# Side-chain changes in a minibinder against fungal ribosomal protein L22e

The target is ribosomal protein L22e from fungi.

Target sequence: MVAGTGTPKKGQKVTKKYIINATQPTNDRIFDPSAFATFLQQRIKVEGRTGNLGDAITVSNLGDGRIEIVSHQEFSGRYLKYLTKKFLKKQQLRDWLRVVATAKGEYSLKFFNVVGDEGEEDED

Starting binder sequence: NRARIEREYRAFAVANLLRSDYLIALAGHIERLARKYGLSKREARRLFKKYKAMMKRLAREVRRALQ

Predicted complex (target, then binder):
């Protein structure tokens, strides 16, 4: 079974839903959820290529500063967090906003606090 | 440099308070201050939080005065 058997065509669909909650910075008008959704649609790799999500991954702007990602293929929360941090760096917001896991499959964009947050995030 | 930073902030605030994206402008202003005065990331974040709170209060006061 293990030796020489080709991997079966991937027929299993594991649907996962992720939420990026950027409500606070969106209400402060420092974060553009539409631009972030577009960035994700352009940067998420499917079959090693970007810009072609097809039916595999759906990115939706929920309109209240939350962005929903529904994946029908392998798509980790770590990869989503990485892309979110990359977007924040591109927008020159990485120094002001941190990405915090707030629940299973949910991440929130929060401003750094003055005193308590310096020990919770990397210093670089 | 503290007095200079406060003076530059006040000029910035007067020029930018009425913009809908003034907190984006503030983030850029703090980045420039950090480069100009050699501020650490910690210092820059402290100033950003401070001035964000001050500008939000000021915007609220201006809105109230216009009612």
């Amino acid at each position: 079974m293990v030796a020489g058997t080709g991997t079966p065509k991937k027929g299993q669909k594991v649907t996962k839903k992720y939420i990026i909650n950027a409500t606070q910075p969106t209400n402060d008008r420092i974060f553009d959820p539409s631009a972030f959704a577009t960035f994700l649609q352009q940067r998420i790799k499917v079959e090693g290529r970007t810009g072609n999500l097809g039916d595999a991954i759906t990115v939706s702007n929920l309109g209240d500063g939350r962005i929903e990602i529904v994946s029908h293929q392998e798509f980790s929360g770590r990869y989503l967090k990485y892309l979110t941090k990359k977007f924040l760096k591109k927008q020159q917001l990485r120094d002001w906003l941190r990405v915090v896991a707030t629940a299973k499959g949910e991440y929130s964009l929060k401003f750094f606090n003055v005193v308590g947050d310096e020990g919770e995030e990397d210093e670089d | 440099n503290r007095a200079r930073i406060e003076r530059e902030y006040r000029a910035f605030a007067v020029a930018n308070l009425l913009r809908s994206d003034y907190l984006i402008a503030l983030a850029g202003h703090i980045e420039r201050l950090a480069r100009k005065y050699g501020l650490s990331k910690r210092e820059a974040r402290r100033l950003f939080k401070k001035y964000k709170a001050m500008m939000k209060r000021l915007a609220r006061e201006v809105r109230r005065a216009l009612q």

All structures and binding outcomes here come from computed models of the complex, not from measurements.

## K41N

Lys41, in the binder's third helix, only grazes the target's Asp95. With asparagine in its place, predicted binding is weaker than for the starting design, which remains the parent, the best design so far on which each candidate is built.

The candidate cannot be placed reliably on the target, so its contacts are unknown. One possible reason is that lysine's positive charge attracts the acidic Asp95 even without close contact.

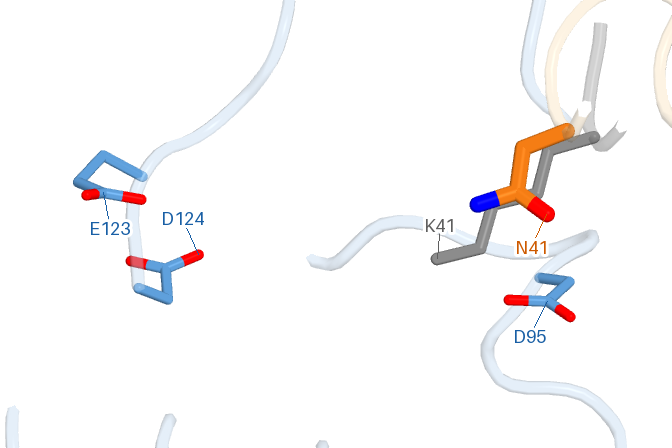
K41N, with the old side chain in gray, the new one in orange, and target residues Asp95, Glu123 and Asp124 in blue. Here and below, any dashes link polar atoms that lie close in one sampled model; the text goes by what most predictions agree on, which may be fewer bonds.

## F48W

Phe48, also in helix 3, rests against the target's Trp96 and Phe111. Enlarging it to tryptophan is predicted to diminish binding, so phenylalanine stays.

No dependable arrangement of the complex emerges. The double ring may be too bulky for the space beside the two target aromatics.

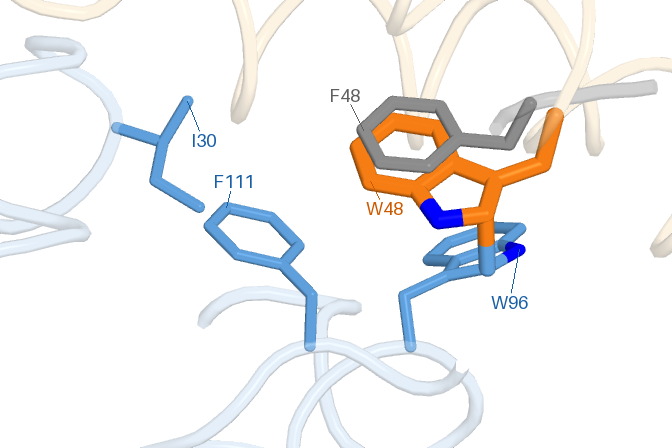
F48W with target residues Ile30, Trp96 and Phe111.

## K41H

This candidate puts histidine in place of the binder's Lys41, which lies at the edge of contact with target Asp95. Predicted binding is weaker, and the parent is unchanged.

Again the binder's placement is too uncertain to show contacts. Histidine and asparagine are both shorter than lysine and carry little or no charge at neutral pH, suggesting that reach and positive charge matter here.

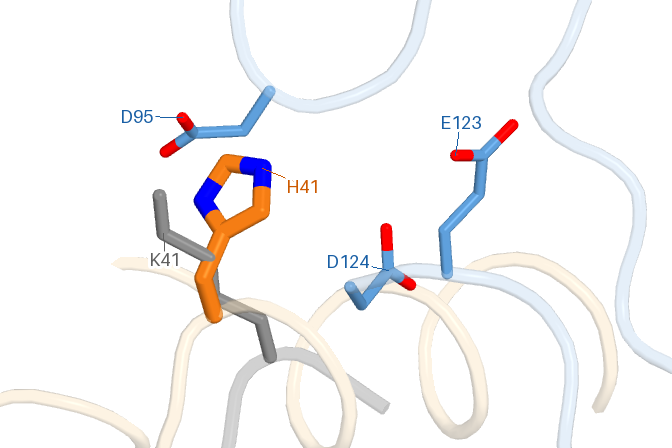
K41H with target residues Asp95, Glu123 and Asp124.

## K49L

Lys49 in helix 3 lies against the target's Asn113 and forms a hydrogen bond with it. Changing it to leucine is predicted to boost binding greatly, and this candidate becomes the parent.

Leu49 still leans on Asn113, but without the hydrogen bond. The contacts alone do not explain so large a gain. Leucine favors helices and is less flexible than lysine, so it may steady this part of the binder, while an exposed hydrogen bond is often worth little because water competes for it.

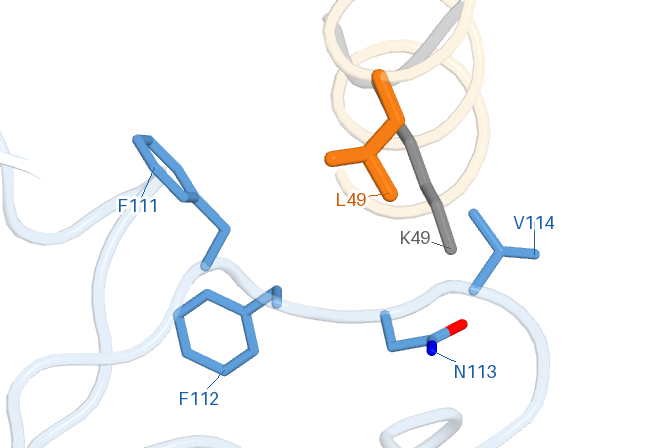
K49L with target residues Phe111, Phe112, Asn113 and Val114.

## S20P

Ser20 sits in a binder loop and, in the current parent, just brushes the target's Arg29. Proline here leaves predicted binding about the same and is not adopted.

Pro20 makes equally marginal contact with Arg29. The loop seems to accept a more constrained backbone without profiting from it.

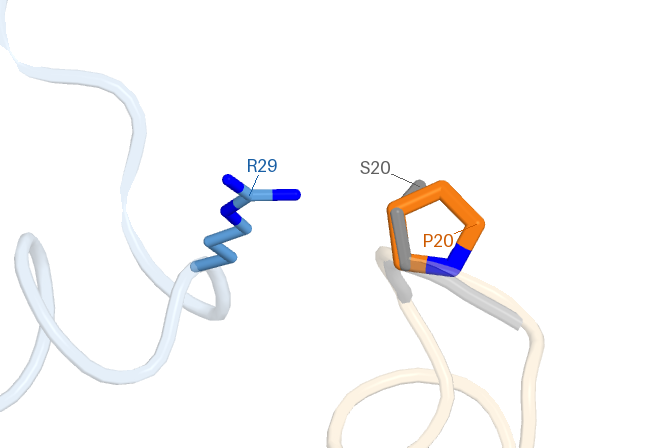
S20P beside target residue Arg29.

## L17V

Leu17, a binder loop residue with no consistent target contact, is changed to valine. Predicted binding is stronger, so L17V joins K49L in the parent.

Val17 has no lasting contact with the target either, leaving the gain unexplained by contacts. The smaller, beta-branched side chain might act indirectly, through the shape of the loop.

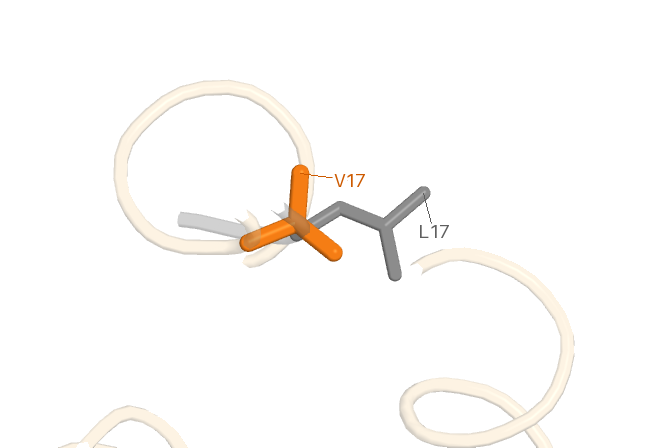
L17V, with no target residue near enough to be shown.

## A27I

Ala27 in the binder's second helix touches the target's Trp96. Isoleucine at this position is predicted to boost binding, and the parent now carries L17V/A27I/K49L.

Ile27 reaches both Trp96 and Ile30 of the target. Nearby, binder Leu23 gains contact with target Ile30, and binder Glu31 gains a hydrogen bond to Trp96 while no longer lying close to the target's similarly charged Asp95. Binder Ala44 loses its contact with Trp96. The larger hydrophobic side chain probably fills space that alanine leaves open, with some adjustment of the surrounding interface.

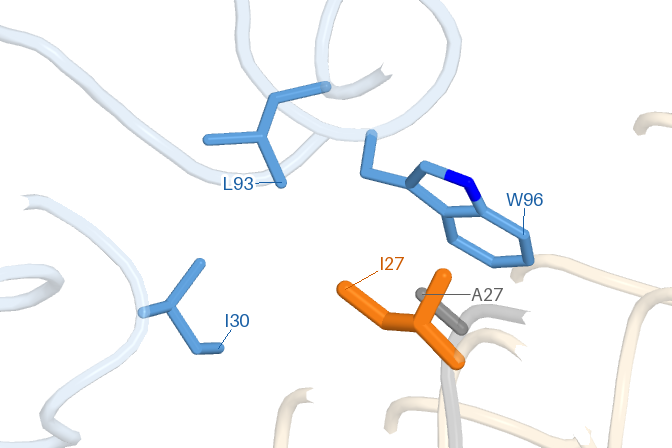
A27I with target residues Ile30, Leu93 and Trp96.

## S20P on the L17V/A27I/K49L parent

The binder's Ser20 still only skims target Arg29, and proline replaces it in this new background. Predicted binding is essentially unchanged, so serine stays.

This time Pro20 has a backbone hydrogen bond to Arg29. An extra bond need not bring a gain, perhaps because these groups are served about as well by water.

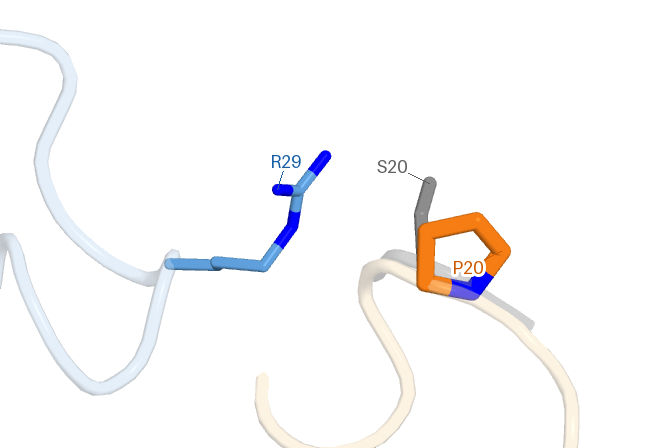
S20P in the L17V/A27I/K49L background, beside target residue Arg29.

## R42K

Arg42 in helix 3 lies against the target's Glu118. Exchanging it for lysine makes little difference to predicted binding, and the parent keeps arginine.

Lys42 gives up the Glu118 contact and only grazes target Val114. That contact appears dispensable, though both residues are positive, so the value of the charge goes untested.

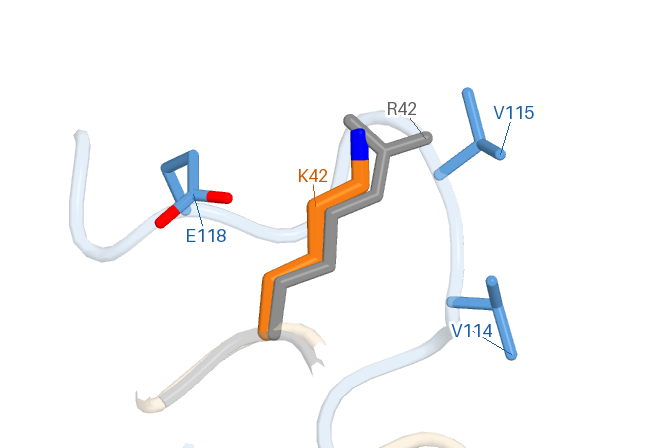
R42K with target residues Val114, Val115 and Glu118.

## S20Q

The binder's loop residue Ser20, in faint contact with target Arg29, now becomes glutamine. Predicted binding holds about level, and the change is not carried forward.

Despite its length, Gln20 engages Arg29 no more than serine does. Together with the proline candidates, this suggests that the side chain at position 20 contributes little.

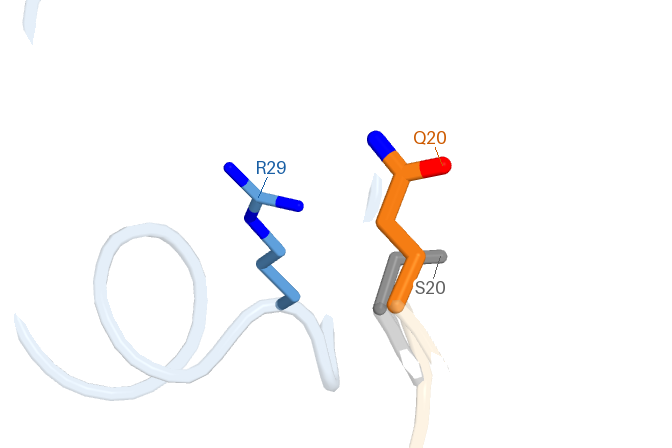
S20Q beside target residue Arg29.

## R45L

Arg45 in helix 3 donates a hydrogen bond to the backbone of target Asp95 and lies against Trp96 and Phe112. When leucine replaces it, predicted binding is much weaker, and the parent stands.

Leu45 touches the target's Phe112 and Val114, but the backbone hydrogen bond and the Trp96 contact are gone. So is a salt bridge that binder Lys41 makes with Asp95 in the parent. Arginine probably does two jobs here, offering a long surface to the aromatic rings and a polar tip to the backbone. Leucine can do only part of the first.

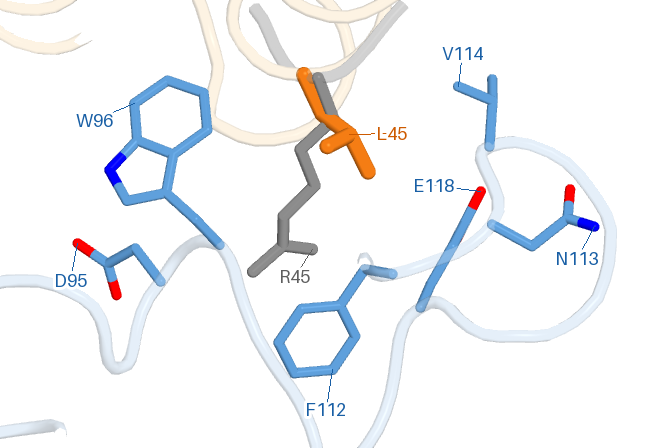
R45L with nearby target residues, including Asp95, Trp96, Phe112 and Val114.

## F48Y

Changing the binder's Phe48 to tyrosine adds a hydroxyl to the ring that meets target Trp96 and Phe111. This is predicted to diminish binding sharply, and the candidate is set aside.

Tyr48 keeps both aromatic partners, yet binder Leu23 loses contact with target Ile30, and binder Lys52 with target Phe111. The hydroxyl may be hard to accommodate in this nonpolar patch, disturbing the neighbors. As with tryptophan, a larger and more polar ring seems a poor fit.

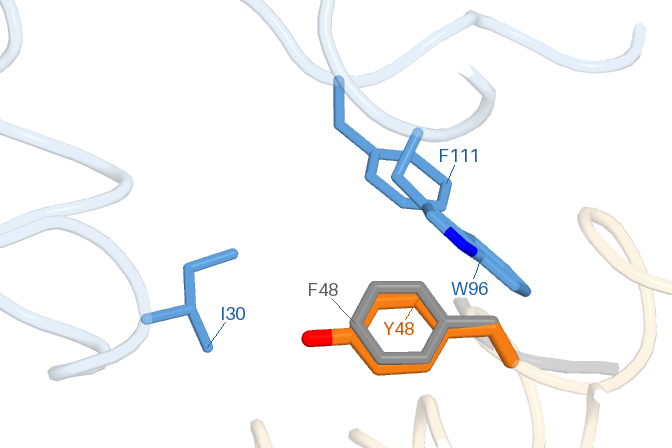
F48Y with target residues Ile30, Trp96 and Phe111.

## F48L

Leucine is next to replace the binder's Phe48 against target Trp96 and Phe111. Predicted binding is about the same as for the parent, which retains phenylalanine.

Leu48 contacts both rings. Binder Ala44 regains contact with Trp96, while binder Leu23 loses target Ile30. That same loss occurs with tyrosine, so it is unlikely to explain the tyrosine result alone. Position 48 appears to need a hydrophobic side chain of limited size, but not necessarily an aromatic one.

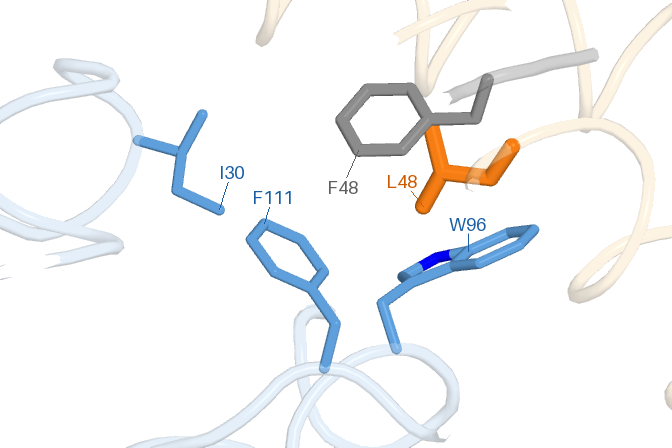
F48L with target residues Ile30, Trp96 and Phe111.

## K52Q

Lys52 in helix 3 forms a salt bridge with the target's Asp28 and rests against Phe111. With glutamine here, predicted binding is far weaker, so lysine is kept.

Gln52 still forms a hydrogen bond with Asp28, but the charge pairing and the Phe111 contact disappear. Lysine likely suits the site because its charged end meets the aspartate while its hydrocarbon stem can cover the ring. This candidate does not separate those two contributions.

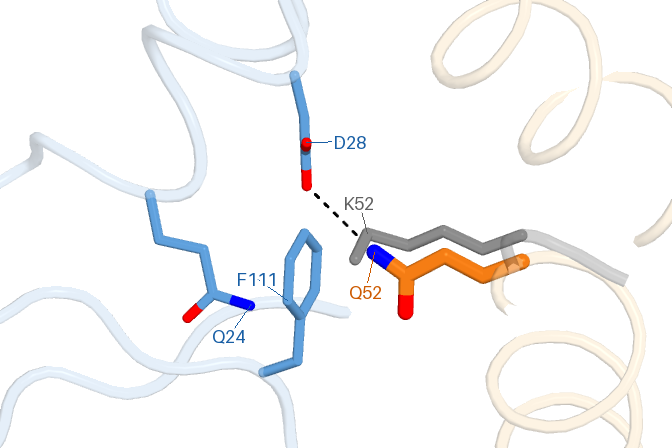
K52Q with target residues Gln24, Asp28 and Phe111.

## E31F

Glu31 in helix 2 lies against the target's Trp96 and forms a hydrogen bond with it. A change to phenylalanine is predicted to diminish binding and is not adopted.

Phe31 maintains contact with Trp96 but cannot make the hydrogen bond. The cost could come from that loss, or from placing a bulky nonpolar ring where a polar group fits better.

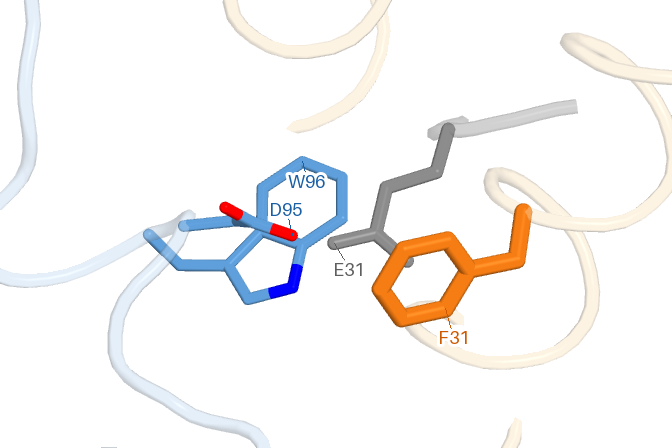
E31F with target residues Asp95 and Trp96.

## E31D

Aspartate shortens the binder's Glu31, the hydrogen-bond partner of target Trp96, by one carbon while keeping its charge. Predicted binding scarcely moves, and glutamate remains in the parent.

Asp31 only brushes Trp96 and lacks the hydrogen bond. That bond therefore seems inessential, and the phenylalanine result more likely reflects added bulk or the loss of a charged, water-friendly group.

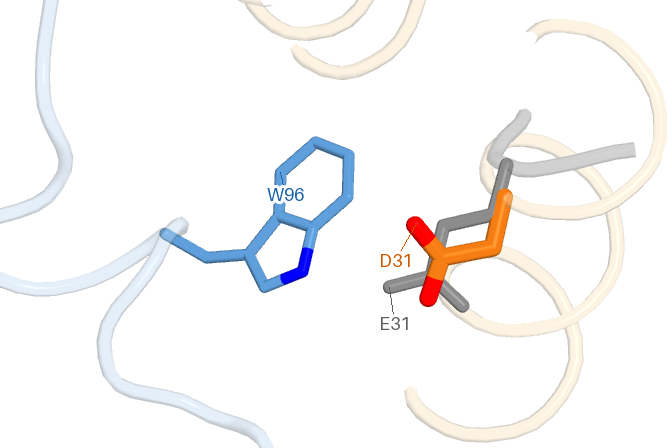
E31D beside target residue Trp96.

## The final design: L17V/A27I/K49L

The best design of the series carries L17V/A27I/K49L. Its predicted binding is much stronger than that of the starting design, and its interface is modelled with confidence.

Final binder sequence: NRARIEREYRAFAVANVLRSDYLIALIGHIERLARKYGLSKREARRLFLKYKAMMKRLAREVRRALQ

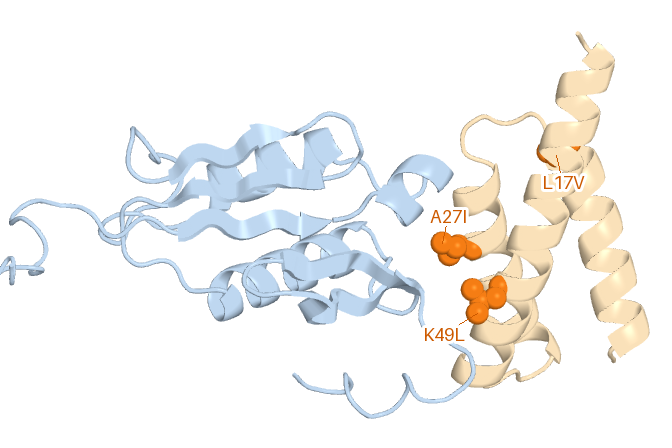
The whole final complex, with the target in pale blue, the binder in pale orange, and the side chains of Val17, Ile27 and Leu49 as orange spheres.

## What this target wants from a binder

The predictions favor hydrophobic cover for the target's Ile30, Trp96 and Phe111, supplied by the binder's Leu23, Ile24, Ile27, Ile30 and Phe48. Isoleucine is preferred to alanine at position 27. Position 48 accepts phenylalanine or leucine, whereas tyrosine and tryptophan are disfavored.

Around this patch, the models favor long, positive binder side chains: Arg45 against the Asp95 backbone and nearby aromatics, Lys52 against Asp28 and Phe111, and Lys41 near Asp95. The shorter or neutral replacements tried at these positions are best avoided, especially at 45 and 52. Binder Lys56 also pairs with Asp28, and Arg46 touches Val114, though neither is varied.

Elsewhere on the binder, the predictions prefer leucine at 49 and valine at 17, for reasons the contacts do not reveal, and an acidic residue over phenylalanine at 31. They are largely indifferent among serine, proline and glutamine at 20, and between arginine and lysine at 42.